Client: My target is Csp1, a four-helix bundle copper storage protein from Oligoflexus, possibly just one domain of it: MNRRDMIMQAASSVGTLAIGLSMASSTQAAGKAQAAEAKFAKLADASNKCVTTGLTCINHCQKELAQGNKMMADCLNSVLELVAACESLEKLARYDSAYTKEFAKVTAKICSDCAKICEKHAGHMESCKACMEACKDCEKACLAA

My starting design is this 71-residue minibinder: NQTVRDLKFEIYILNESIRIFEHLLPQTREEIKWASKSDLKNLEAREMMTIQGRKIAHETIRMARYEIANN

Here is the predicted structure of the unmutated complex.
Amino acid sequence: MNRRDMIMQAASSVGTLAIGLSMASSTQAAGKAQAAEAKFAKLADASNKCVTTGLTCINHCQKELAQGNKMMADCLNSVLELVAACESLEKLARYDSAYTKEFAKVTAKICSDCAKICEKHAGHMESCKACMEACKDCEKACLAA
Amino acid sequence: NQTVRDLKFEIYILNESIRIFEHLLPQTREEIKWASKSDLKNLEAREMMTIQGRKIAHETIRMARYEIANN
């Protein structure tokens, strides 16, 4: 199984739209205030920041693809997986889900794998170095939970 | 044709990006309505990146399809 097949299957199986839609029935800002008093407030805040830094990386990867750098497809795929996982993790953390710790462990693995993929390109593209570092920061936040 | 297969994979992944952006944008806008002042900067950056990312993804798909048609 090559890297592209694994990334496609992982991105598809995460099903961010379905998970996000089911979790989006609440007011997210008000939920954040409740989670700030709850057990996983720091994890929720970190997960929210990881979505934002991940989107920056997605934009960099997409710009590289638009310029003809086809090698960035695996980086893009891995960052998409990271964003999907971090969005779901934020929601689980804010609602004090019983699954938050287990999902944080899975998300940490996703972040670690993303950092490794971005590292492959970091030596010749500055945007890939920044993405590798963002992925490592997100991994650390997930593990601290 | 390996080049065409790579471009088709690229289009597939970019379409998944669009699905994520279309999902995140309305949720981010809803979060902004209820955001504390301390959270607003991060959420507005997220909104901007989502809008920009969707635009880039559509443009990149168009270019990949053009390359397939000329391959």

How does it sit?

Consultant: It lays two helices against the target's helices. On the first, I13, I20, F21 and L24 cover target L76, L80, I58 and L55. On the second, M49, I56 and T60 follow the target from L55 to A66. Every structure and outcome here is a computer prediction, not a measurement.

Client: What's the likely effect of E to H at position 31 and Q to H at position 52?

Consultant: Likely a loss in binding. Binder E31, on the first helix, only grazes target N48, and H31 finds no lasting partner. On the second, position 52 trades a faint touch on target N59 for one on K63. Such marginal contacts don't explain the loss.

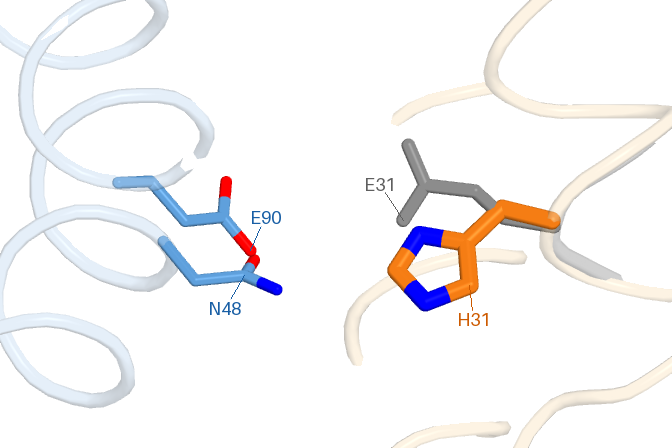
E to H at position 31 near target N48 and E90, with the old binder overlaid on the new pose: old side chain gray, new orange, target residues blue. Here and below, any dashes link polar atoms that lie close in one sampled model; the discussion ignores those that don't recur across predictions.

Client: Does binding survive R to K at position 46 and G to N at position 53 intact?

Consultant: Yes, and it is predicted to improve. On the second helix, K46 exchanges arginine's packing against target V51 and L55 for a salt bridge with E87. N53 keeps glycine's backbone hydrogen bond to target Q62, packs against I58 and N59, and hydrogen-bonds to N59 and the L55 backbone. As the pose shifts, binder E31 pairs with target K91, though binder E10 loses its bridge to K70. Either substitution could be responsible, and both carry forward.

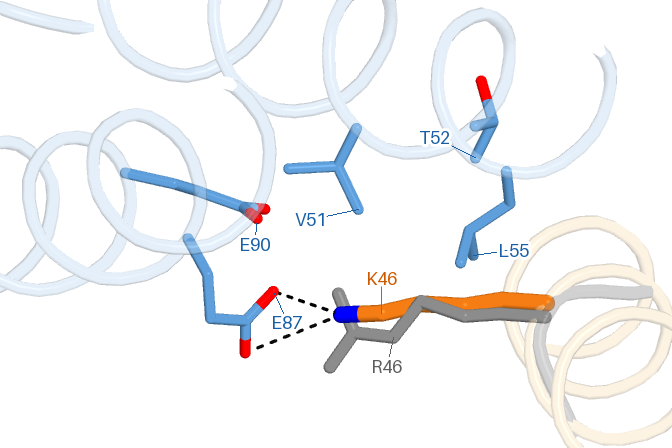
R to K at position 46 near target V51, L55 and E87, with the old binder overlaid.

Client: With D to E at position 6 and F to D at position 21, is the binder a weaker or stronger partner?

Consultant: Much weaker, the model suggests. These first-helix positions leave target K70 and I58 to pair with K109 and K91 in a different pose, with D21 uncomfortably near the target's acidic E87. A charge may be poorly suited to the greasy spot beside target I58.

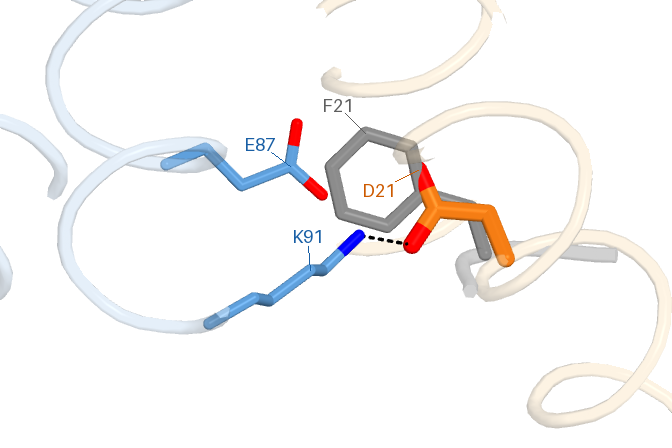
F to D at position 21 near target E87 and K91, with the old binder overlaid.

Client: Will I to Y at position 20 and N to S at position 53 let it engage more strongly?

Consultant: No, far less strongly, by prediction. The pose shifts, and the bulkier Y20 rests on target V83 instead of L80. S53 still bonds to target N59 and Q62, but loses asparagine's packing and its bond to the L55 backbone, perhaps through shorter reach.

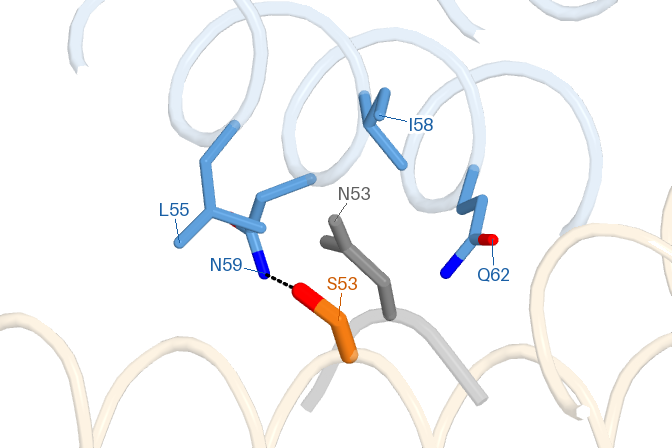
N to S at position 53 beside target L55, I58, N59 and Q62.

Client: How would you classify L to N at position 24 with P to Y at position 26: enhancing, neutral or detrimental?

Consultant: Strongly detrimental to predicted affinity, with no reliable pose. On the first helix, L24 lies against target E87, while P26 has no steady partner. Losing leucine's nonpolar surface may matter, as may reshaping the helix by removing proline.

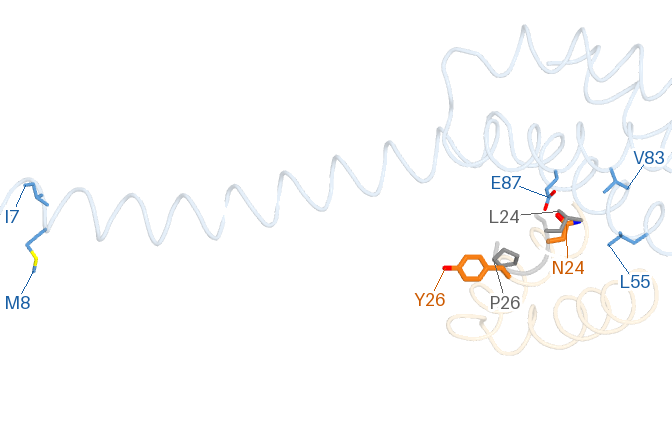
L to N at position 24 and P to Y at position 26, with target I7, M8, L55, V83 and E87.

Client: What should I expect from M to Y at position 49 and N to V at position 53?

Consultant: Likely a large loss in binding, and no convincing placement. Flexible binder M49 fits against target L55 and N59, where a rigid ring may not. Valine also cannot make the side-chain hydrogen bonds of binder N53.

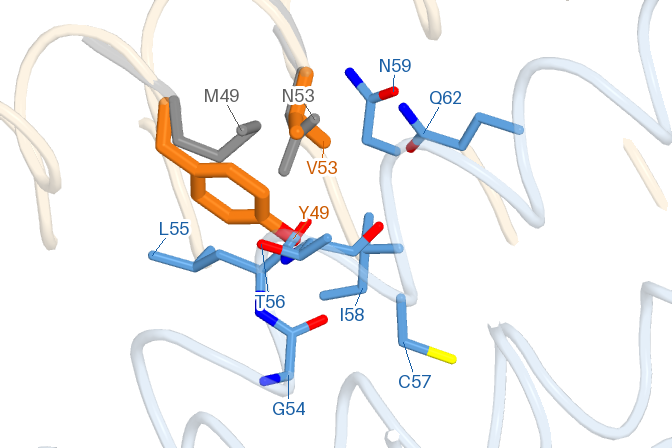
M to Y at position 49 and N to V at position 53, overlaid on the earlier pose near target L55, I58, N59 and Q62.

Client: Does binding hold up under E to A at position 10 and R to M at position 29?

Consultant: No, it is predicted to weaken sharply. Binder E10 leans on target L65, whereas A10 meets target M8 in a different pose. Position 29, also on the first helix, has no steady contact either way. Alanine may be too short to hold the original site.

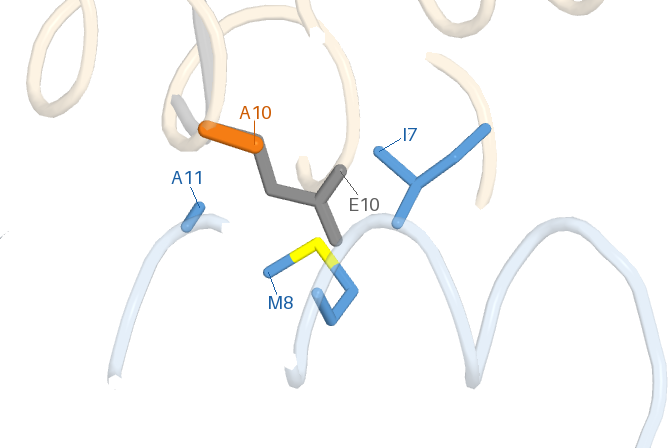
E to A at position 10 near target I7, M8 and A11, with the old binder overlaid.

Client: Is a candidate with E to K at position 10 and F to A at position 21 weaker or stronger?

Consultant: Stronger, the prediction suggests. K10 replaces glutamate's packing on target L65 with a hydrogen bond to that residue's backbone, which suits lysine's long reach and terminal amine. A21 gives up phenylalanine's contact with target I58, while binder N53 gains a bond to the target's N59 backbone. The smaller residue may let the helices settle, but the two effects can't be separated. Both join the best design so far.

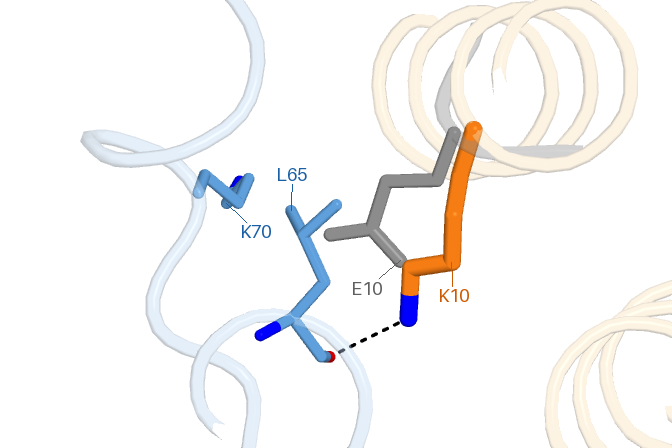
E to K at position 10 beside target L65 and K70.

Client: Will D to E at position 6 and M to I at position 49 tighten the grip?

Consultant: No, the modelled grip is far weaker, with no dependable pose. Binder D6 now forms a salt bridge with target K70, and M49 spans target L55, T56 and N59. Glutamate keeps the charge but changes the reach, and branched isoleucine may fit less well than methionine.

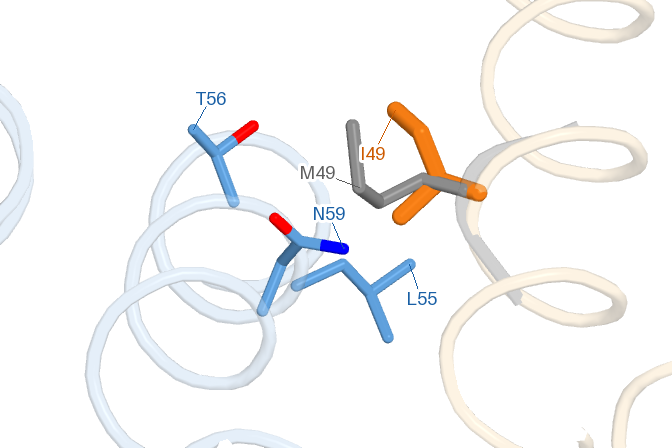
M to I at position 49, overlaid on the earlier pose near target L55, T56 and N59.

Client: Is I to Y at position 20 with Q to A at position 52 enhancing, neutral or detrimental?

Consultant: Heavily detrimental in the model, which settles on no clear pose. Alanine cannot keep binder Q52's hydrogen bond to target N59. Tyrosine again features in a loss, so it may be too bulky where binder I20 meets target L80.

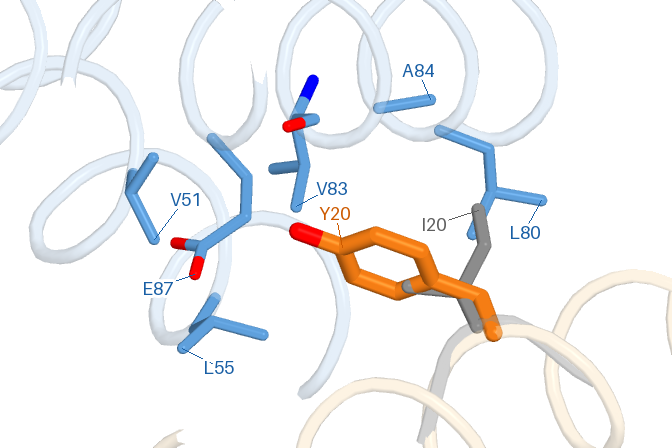
I to Y at position 20, overlaid on the earlier pose near target L55, L80, V83 and A84.

Client: What's the likely effect of I to F at position 13 and S to I at position 17?

Consultant: Likely a steep drop in binding, with the placement uncertain. Binder I13 nestles among target A73, L76 and N77, while S17 touches target L80 and hydrogen-bonds to Q62. Both replacements could crowd this patch, and isoleucine lacks serine's hydroxyl.

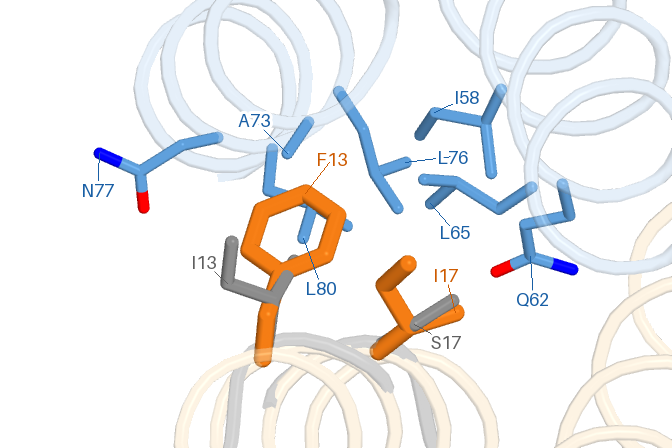
I to F at position 13 and S to I at position 17, overlaid on the earlier pose near target Q62, L76, N77 and L80.

Client: Does binding survive I to R at position 13 and I to F at position 56?

Consultant: No, it is expected to weaken greatly, and no firm pose emerges. Arginine would bring charge to the largely nonpolar patch at target A73 and L76. Phenylalanine may be too large where binder I56 lies along target Q62 and K63.

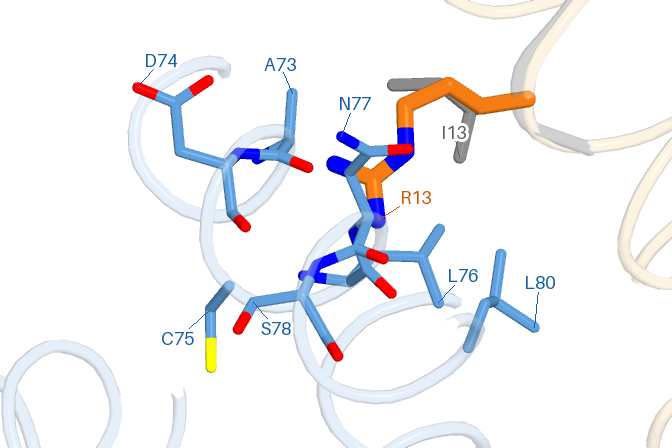
I to R at position 13, overlaid on the earlier pose near target A73, L76 and N77.

Client: Do Q to I at position 27 and N to S at position 53 make a weaker or stronger partner?

Consultant: Far weaker, the model suggests, without a trustworthy pose. Binder Q27, on the first helix, merely brushes target E87 and K91. Binder N53 has much more to lose, and serine probably cannot bridge target L55 and N59 as it does.

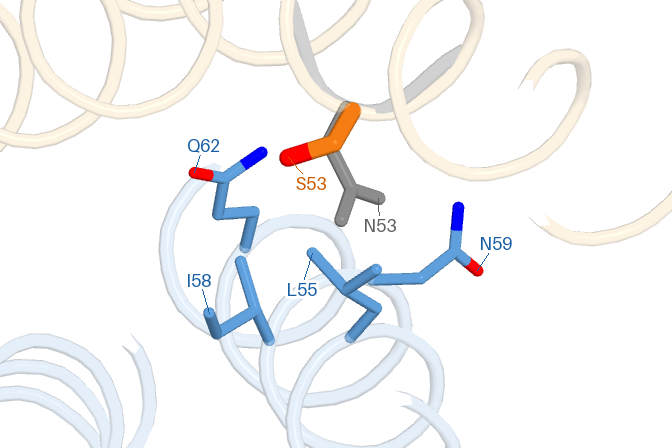
N to S at position 53, overlaid on the earlier pose near target L55, I58, N59 and Q62.

Client: Will E to D at position 31 and T to D at position 50 strengthen engagement?

Consultant: No, predicted engagement falls steeply and the pose is unresolved. Binder E31 pairs with target K91 despite nearby E87, and shorter aspartate may not reach. On the second helix, D50 would put a charge where threonine skims the target's hydrophobic L55.

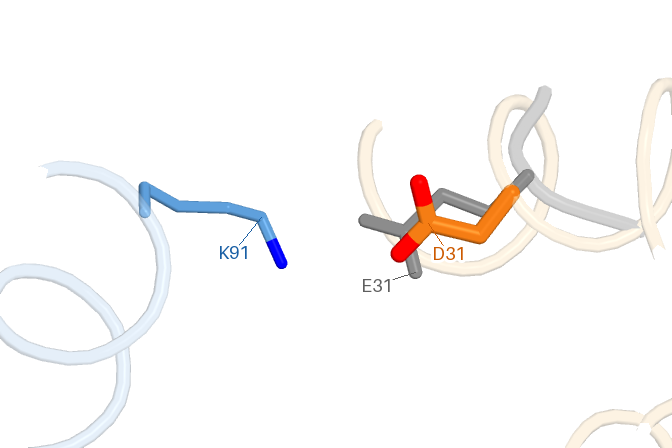
E to D at position 31, overlaid on the earlier pose near target K91.

Client: How would you classify Q to S at position 27 with N to G at position 53?

Consultant: Severely detrimental, by prediction, with no secure placement. Position 27 has little contact to lose, but glycine removes the whole side chain that binder N53 sets against target L55, I58 and N59. That seems the likelier cause.

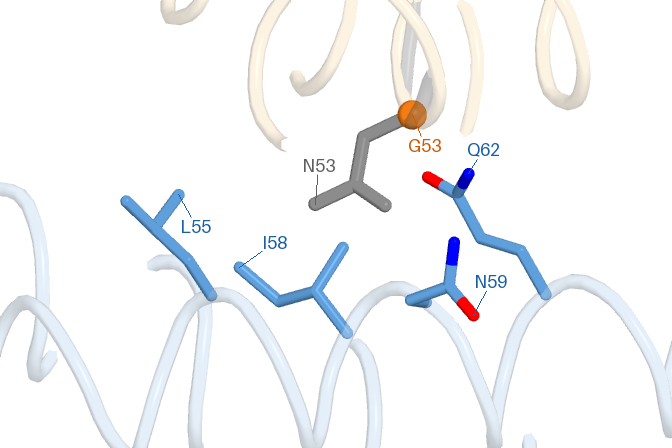
N to G at position 53, overlaid on the earlier pose near target L55, I58, N59 and Q62.

Client: What would E to Q at position 31 and T to L at position 60 do?

Consultant: Likely cost much of the binding, leaving no credible pose. Glutamine lacks the charge behind binder E31's salt bridge to target K91. Leucine may need more room than binder T60 occupies against target A66.

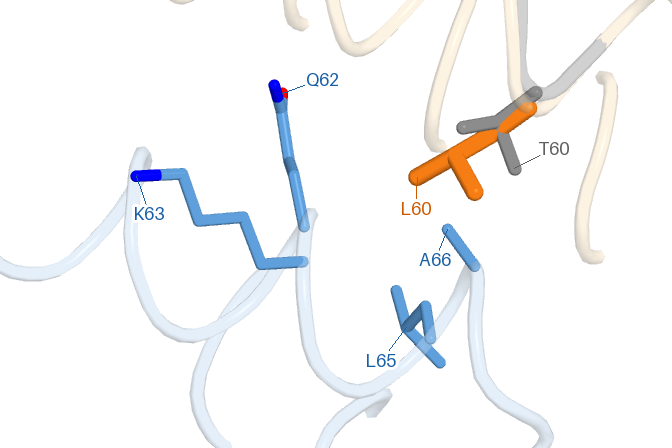
T to L at position 60, overlaid on the earlier pose near target K63, L65 and A66.

Client: Does binding stay intact with L to W at position 14 and E to Q at position 30?

Consultant: No, it is predicted to weaken drastically, and the pose is doubtful. Binder L14 rests on target Q62, where tryptophan may be too large. E30, further along the same helix, has no regular partner.

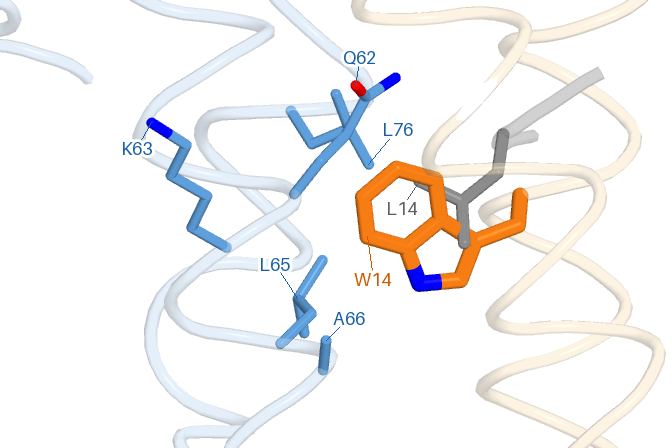
L to W at position 14 near target Q62, L65 and L76.

Client: Which design comes out best?

Consultant: The one with E to K at position 10, F to A at position 21, R to K at position 46 and G to N at position 53. Its interface is confidently modelled, and its predicted binding is far better than at the start.

Its sequence is: NQTVRDLKFKIYILNESIRIAEHLLPQTREEIKWASKSDLKNLEAKEMMTIQNRKIAHETIRMARYEIANN

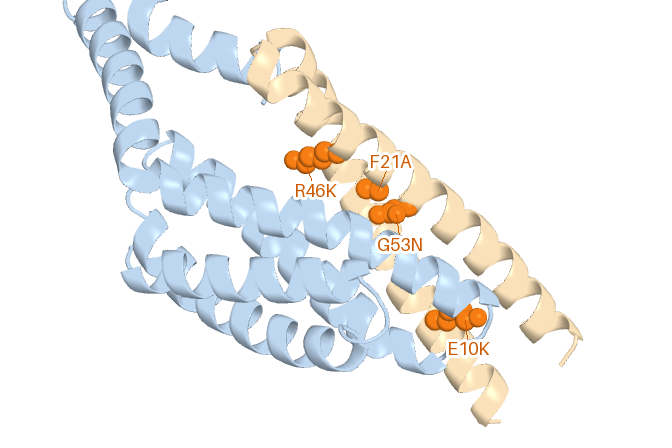
The final complex, with the target pale blue, the binder pale orange and side chains that differ from the start as orange spheres.

Client: So what does this target want from a binder?

Consultant: The predictions favor a polar centre flanked by modest hydrophobic side chains. Binder N53 bonds to target L55, N59 and Q62, supported by binder Q52 and a small S17. Around them, binder I13, L14, I20, L24, M49 and I56 supply aliphatic packing, with compact T60 against target A66.

At the ends, they favor binder D6 opposite target K70, K10 reaching the target's L65 backbone, E31 opposite target K91, and K46 opposite target E87. Binder position 21 can be small.

They argue against aromatic bulk at binder positions 13, 14, 20, 49 and 56, charge against the nonpolar patches, and replacing N53 or E31. Since every candidate pairs two substitutions, each single-position preference remains an inference.